# Side-chain substitutions in a minibinder against a cupin sheet

The target, a quercetin dioxygenase-like cupin family protein from Actinomycetes, presents a site made mostly of β-strands. A binder must cover a sheet on which hydrocarbon side chains mingle with hydroxyl and charged groups, while also satisfying the backbone of an exposed strand edge.

Target sequence: MPLWKGEHGGEARLMLTTTGPAPTEVRRWTLEPGEEYPSHPHQADVVETVSVTAGRMTLVVDGTEYPVGAGQTAAFRGDVTHTYRGAGDDTCHLIMTVHLPPGPTTTT

Starting binder, 65 residues: QEELTEEELLEELEEYLEIIRETIEEWREELEEKKPTVLIYNRSYEFIRAVQKVVEIVEQLEAQR

Predicted starting complex, target first:
């Protein structure tokens, strides 16, 4: 399911959402060099991961830049402002997970 | 051709999703305890393989619809 199409050809696609009290989304992204996606903060206690499979990107969280290259995974709390930016000279390919905390539907 | 059945693909999918969930819960604990803004994992090959396999399996399921 397409989620986003960037002005330079980048894209994001929702591949899977699990069900249950703590659902996980898996998204596939491409980002062209310099292409930015300013994300909205998720709810409290969400953990987001970005795994770069080719190229490289810059992750901006709460105003701080973190380079993420092929073979690296960044994990962070998704409840703060974050931006994804393609870096280098090649398309960045990445897979993102958004892991929600156990929801109000169950107490364990 | 070497196509898995839908049932076999769903079984495989659940195995990789479990690896992903278990790994993220470990990272959640580390984020909660140390409270860094971002953790960078330089040797996350098992996790990266798992998320790649999930994407591949979903694509195969879509092709078989």
């Amino acid at each position: 399911m397409p989620l986003w199409k960037g002005e330079h050809g980048g894209e994001a696609r929702l591949m899977l959402t699990t069900t249950g009290p703590a659902p996980t989304e898996v998204r596939r992204w491409t980002l062209e060099p310099g292409e930015e996606y300013p994300s909205h903060p998720h709810q409290a206690d969400v953990v987001e991961t970005v795994s770069v499979t080719a190229g490289r990107m810059t992750l901006v969280v709460d105003g701080t830049e973190y380079p993420v290259g092929a073979g690296q995974t960044a994990a962070f709390r998704g409840d703060v402002t974050h931006t994804y930016r393609g870096a280098g000279d090649d398309t960045c390919h990445l897979i993102m997970t958004v892991h929600l905390p156990p929801g109000p539907t169950t107490t364990t | 051709q070497e196509e898995l059945t839908e049932e076999e693909l769903l079984e495989e999918l659940e195995e990789y999703l479990e690896i992903i969930r278990e790994t993220i819960e470990e990272w959640r604990e580390e984020l909660e305890e140390k409270k860094p803004t971002v953790l960078i994992y330089n040797r996350s090959y098992e996790f990266i393989r798992a998320v790649q396999k999930v994407v591949e399996i979903v694509e195969q399921l879509e092709a078989q619809r």

The binder lays two helices across the sheet, and a short strand between them pairs with the target's backbone at T73 and A75. Each design below carries substitutions made in the working design, the best so far, and is compared with it. All structures and outcomes are computed rather than measured.

## I48F/E59D

Predicted engagement of the target by the I48F/E59D variant persists unchanged. In the second helix, F48 reaches beyond target G71 to S51, V52, T53 and Q72. The shorter D59 keeps the salt bridge to target R28 but leaves M15. The ring's wider coverage brings no net gain in this pairing, and the starting binder remains the working design.

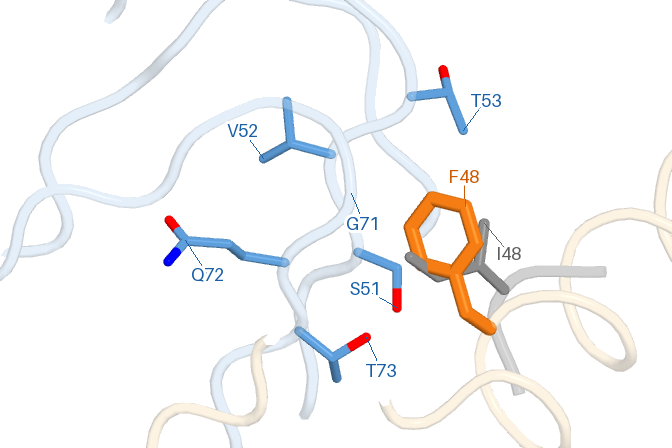
I48F beside target S51, T53, G71 and Q72, with the old side chain gray, the new one orange and target residues blue. Only one of the repeated predictions is pictured each time, with dashes for its possible hydrogen bonds; the text counts only contacts that most of the models share.

## E25Q/L39F

Once E25Q/L39F is introduced, the modelled interaction is about as strong as before. Q25, in the first helix, gives up the hydrogen bond to target H99. Binder residue 39 pairs with target A75 through its backbone, which phenylalanine supplies as readily as leucine.

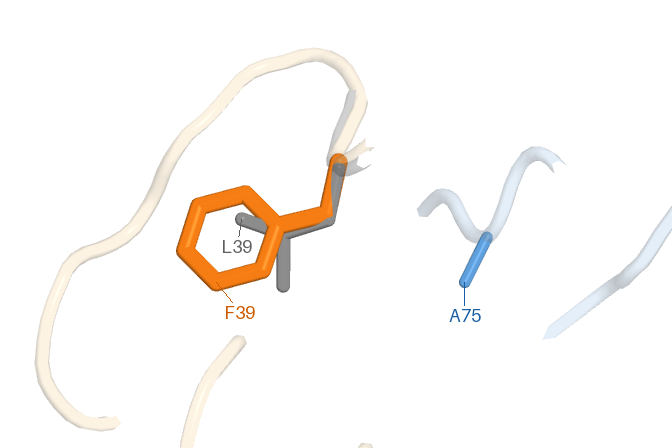
L39F beside target A75.

## W27K/V38F

The W27K/V38F variant is predicted to perform on par with the working design. K27 abandons the first-helix tryptophan's contacts with target T49, T73 and A75. In the loop, F38 still rests on target L59 and Y66, exchanging V61 and F76 for V68 and A74. Either the tryptophan is dispensable or the new ring compensates.

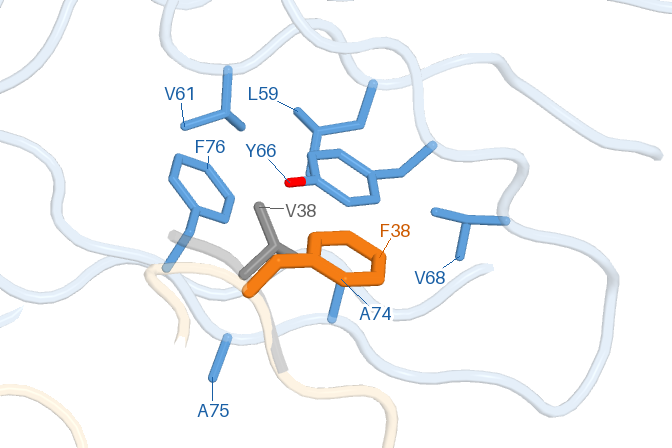
V38F among target L59, V61, Y66, V68, A74 and F76.

## V58M/E62W

V58M/E62W likely leaves binding much as it was, according to the prediction. Late in the second helix, M58 covers target M15 and L16 as valine does. W62 forfeits the salt bridge to target R13 and finds no lasting partner, suggesting that this ion pair contributes little.

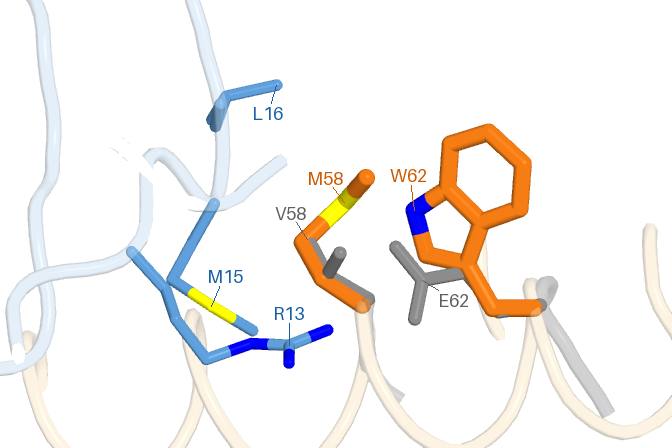
V58M and E62W near target R13, M15 and L16.

## T37E/Y41I

For T37E/Y41I, the computed consequence for complex formation is a gain. In the loop, E37 keeps threonine's contacts with target V61 and Y66 and adds a hydrogen bond to Y66, despite approaching the like charge of target D62. I41 retains the backbone pairing with target T73 and now also packs against it, and β-branched residues generally suit strands. Either change could be responsible, and both enter the working design.

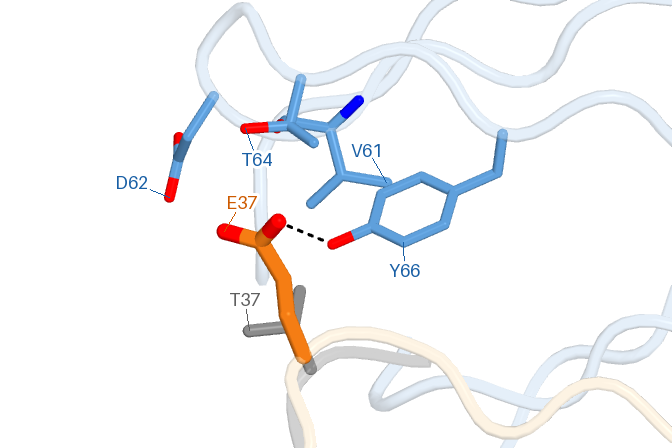
T37E beside target V61, D62, T64 and Y66.

## E25H/Q52D

Modelled engagement by the E25H/Q52D variant holds steady. H25 loses the hydrogen bond to target H99. In the second helix, glutamine lies across target T53 and I95, whereas the shorter, charged D52 only grazes I95. Neither contact appears essential.

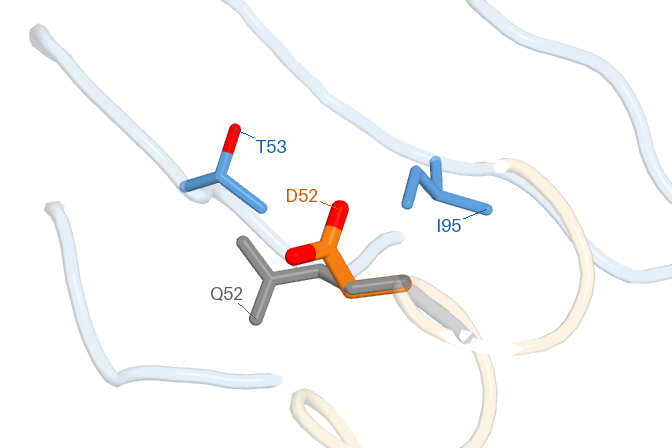
Q52D near target T53 and I95.

## E25L/N42S

With E25L/N42S in place, the predicted interaction persists unaltered. L25 has no polar group to offer target H99, and binder I24 slips off target V47 and T49. In the strand, the hydroxyl of S42 takes over asparagine's hydrogen bond to target Q72.

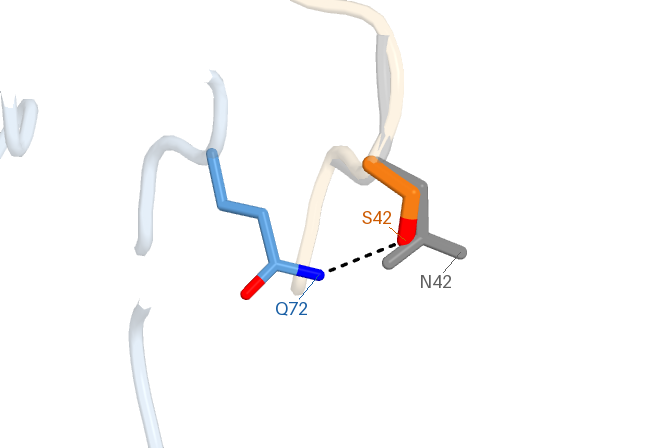
N42S beside target Q72.

## N42Q/E62L

Against the target, N42Q/E62L is expected to match the working design. Longer by a methylene, Q42 loses the hydrogen bond to target Q72 and merely brushes it and G71. L62 cannot form the salt bridge to target R13. Exposed polar contacts compete with water, which may explain why these are cheap to lose.

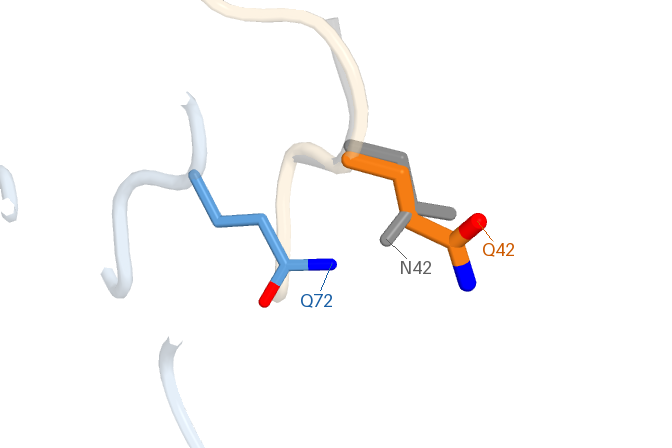
N42Q beside target Q72.

## I41V/E59D

The I41V/E59D binder is predicted to be about the equal of the working design. V41 preserves the backbone pairing with target T73 but no longer packs against it. D59 again holds target R28 while releasing M15. Both shortened side chains are tolerated in this setting.

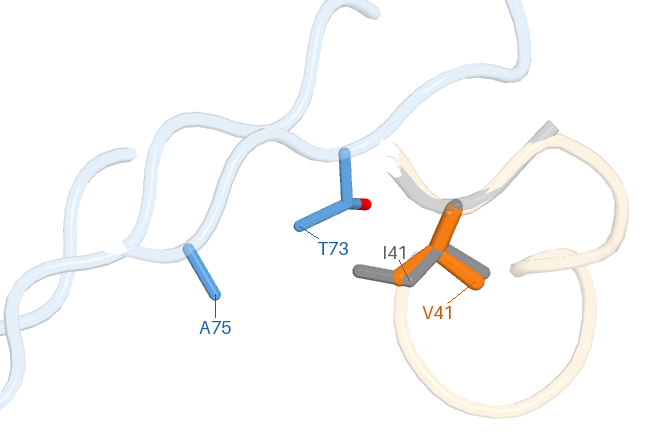
I41V near target T73 and A75.

## E25W/I48N

E25W/I48N makes no appreciable difference to predicted complex formation. W25, like the earlier replacements there, finds no stable contact. N48 trades isoleucine's packing on target S51 and G71 for hydrogen bonds to S51, T73 and the G71 backbone. This hydroxyl-rich patch seems to accept polar and nonpolar partners alike.

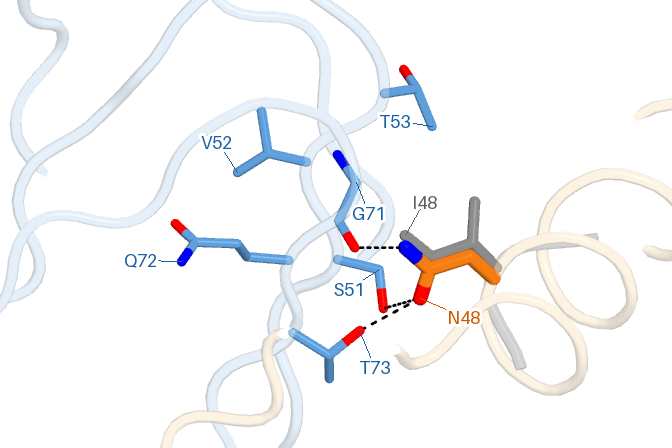
I48N among target S51, T53, G71 and T73.

## I40E/F47L

Predicted engagement by the I40E/F47L variant wanes. In the strand, I40 packs on target A74, while E40 leaves it and scarcely reaches T73. In the second helix, F47 covers target T49 and T73, but L47 only skims T73. Both substitutions remove nonpolar contact, so either could account for the decline, and neither is kept.

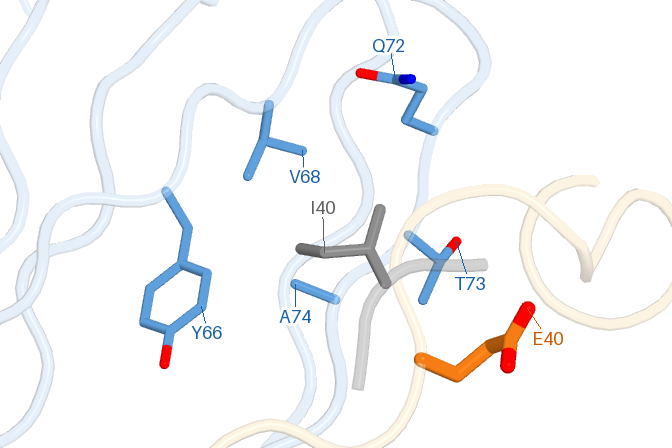
I40E near target Y66, Q72, T73 and A74.

## Q1S/V38D

Once Q1S/V38D is introduced, the modelled interaction strengthens. Binder residue 1 has no stable target contact before or after. Valine at 38 packs on target L59, V61, Y66 and A74, whereas D38 only grazes Y66 and F76, and binder E37 loses its hydrogen bond to Y66.

The neighbouring residues rearrange, however. Binder L39 now packs on target Y66 and F76, and I40 takes over the backbone pairing with A75, implying that the strand has slipped by one residue. Aspartate, poorly suited to a hydrophobic patch, may favor this new register by turning away from it. V38D is the likelier cause, although it is not tested alone. Both substitutions join the working design.

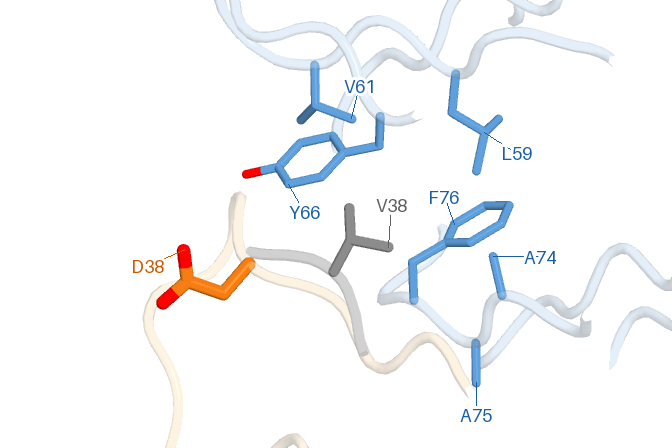
V38D near target L59, V61, Y66, A74 and F76.

## P36N/F47I

The P36N/F47I variant is predicted to perform worse than the working design. N36 loses the loop proline's faint contact with target R77 and V80, along with its backbone rigidity. I47 keeps target T73 but uncovers T49. Both aliphatic replacements of F47 thus accompany a decline, which suggests that the broad ring matters, though each comes with another substitution.

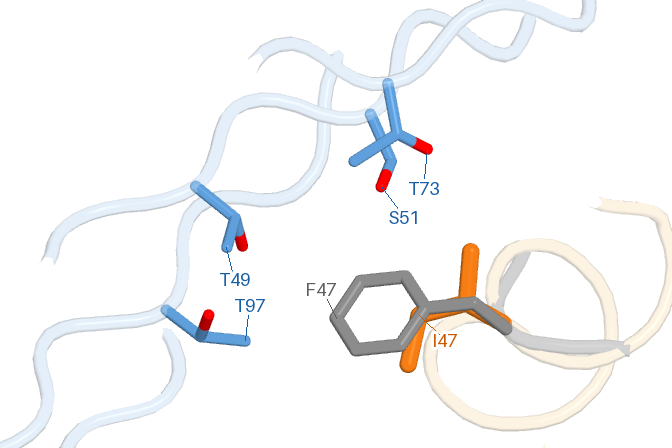
F47I near target T49, S51, T73 and T97.

## Q52N/V58A

Q52N/V58A is likely on par with the working design in computed binding. N52 stays on target I95 but leaves T53, and A58 releases target L16 and hardly reaches M15. These second-helix positions evidently tolerate smaller side chains.

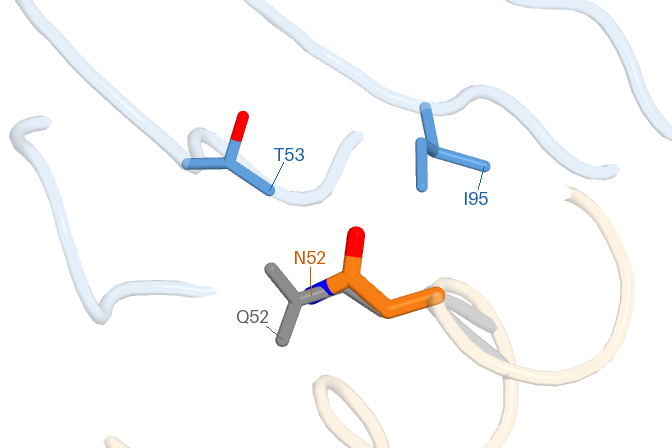
Q52N near target T53 and I95.

## S44Y/V54Y

For S44Y/V54Y, the predicted effect on complex formation is a loss. In the loop, Y44 gives up serine's slight contact with target G71. In the second helix, Y54 still packs on target V26 and adds a hydrogen bond to the L16 backbone. Binder L17 leaves target L16, while binder R21 gains hydrogen bonds to T18, A22 and T24 of the target. The added bulk may displace the first helix, but the contacts do not clearly explain the result.

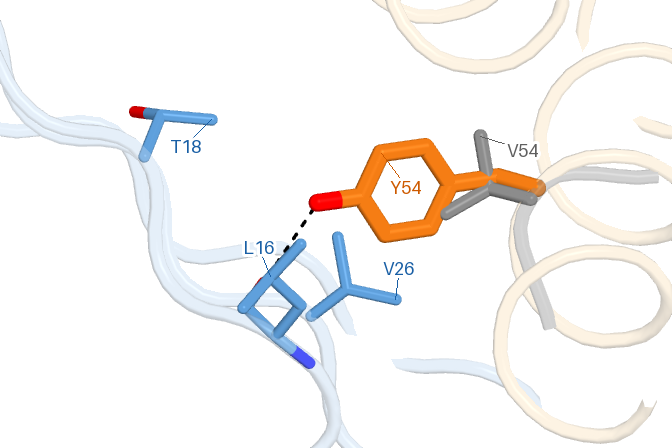
V54Y beside target L16, T18 and V26.

## N42Y/R43K

Computed engagement by the N42Y/R43K variant is essentially unchanged. In the shifted register, binder residue 42 pairs with the target T73 backbone, and tyrosine preserves this while adding contact with A75. K43 stays against target Q72 but lacks arginine's hydrogen bond to the A70 backbone. The gain and loss may cancel, or both may be minor.

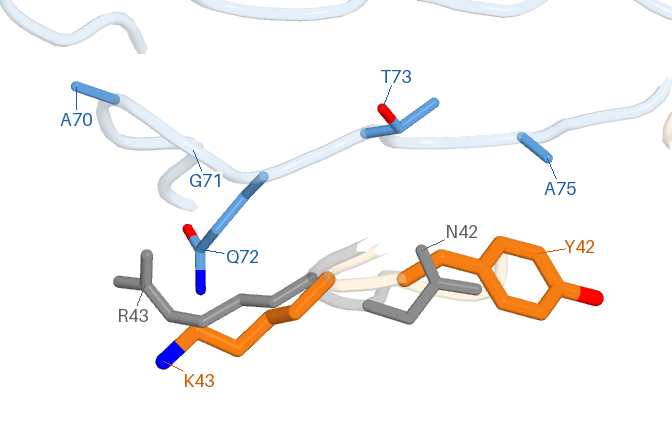
N42Y and R43K near target A70, Q72, T73 and A75.

## L31F/I40V

With L31F/I40V introduced, the predicted interaction weakens. In the first helix, F31 keeps leucine's contacts with target V47, A75 and F76 and its backbone hydrogen bond to R77, and also packs on R77. V40 retains the pairing with target A75, while binder R43 loses its bond to target A70. The ring may be too large for the space, but the contacts give no clear cause, and I40V may contribute.

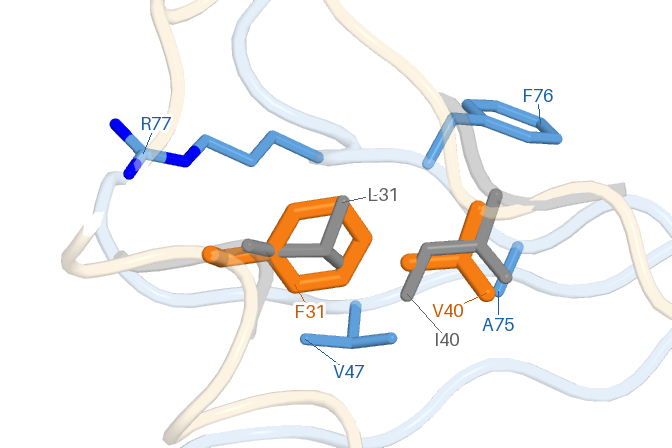
L31F and I40V near target V47, A75, F76 and R77.

## L31A/I41V

Against the target, L31A/I41V is expected to fare worse than the working design. A31 withdraws from target V47, A75 and F76 and only brushes R77. V41 keeps target Q72 and A74 but loses Y66, and binder R43 lets go of target A70 and Q72. The lost leucine packing is a plausible cause. The earlier tolerance of I41V does not clear it, because residue 41 has different neighbours in this register.

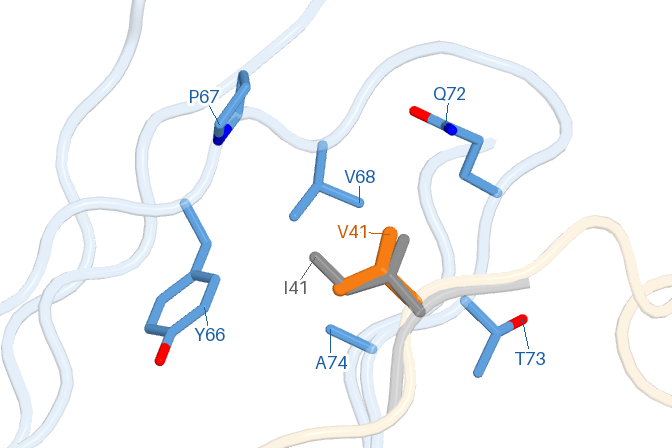
I41V near target Y66, V68, Q72 and A74.

## The resulting binder

The best design carries Q1S/T37E/V38D/Y41I. It is predicted to bind far better than the starting binder, with a confidently modelled interface.

Final sequence: SEELTEEELLEELEEYLEIIRETIEEWREELEEKKPEDLIINRSYEFIRAVQKVVEIVEQLEAQR

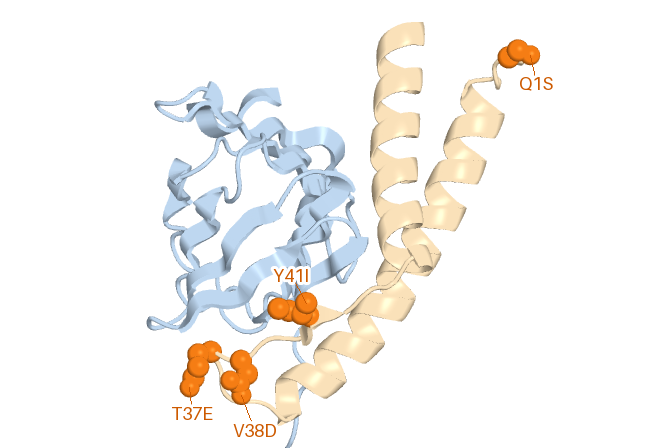
The whole final complex, with the target pale blue, the binder pale orange and the side chains that differ from the start as orange spheres.

## What the target asks of a binder

The predictions favor a strand paired along the target's edge, with the backbones of binder I40 and N42 meeting target A75 and T73. Nonpolar L39 and I41 cover the patch formed by target Y66, A74 and F76. The gains come with E37/I41 and S1/D38, and aspartate at 38 may serve by setting the register.

On the sheet, the predictions favor leucine at binder position 31, against target V47, A75 and F76, and phenylalanine at 47, over target T49 and T73. Binder V51 and V55 cover target I95 but are never varied. Changes best avoided are a much smaller or larger residue at 31, an aliphatic one at 47, glutamate or valine at 40, asparagine at 36, and tyrosines at 44 and 54. Each is seen only alongside another substitution, so individual blame is uncertain.

Binder positions 25, 42, 48, 52, 58 and 62 accept varied side chains with little predicted effect. Side-chain bonds to target H99 and R13 appear optional, and the models favor preserving the strand pairing and the close nonpolar fit around it.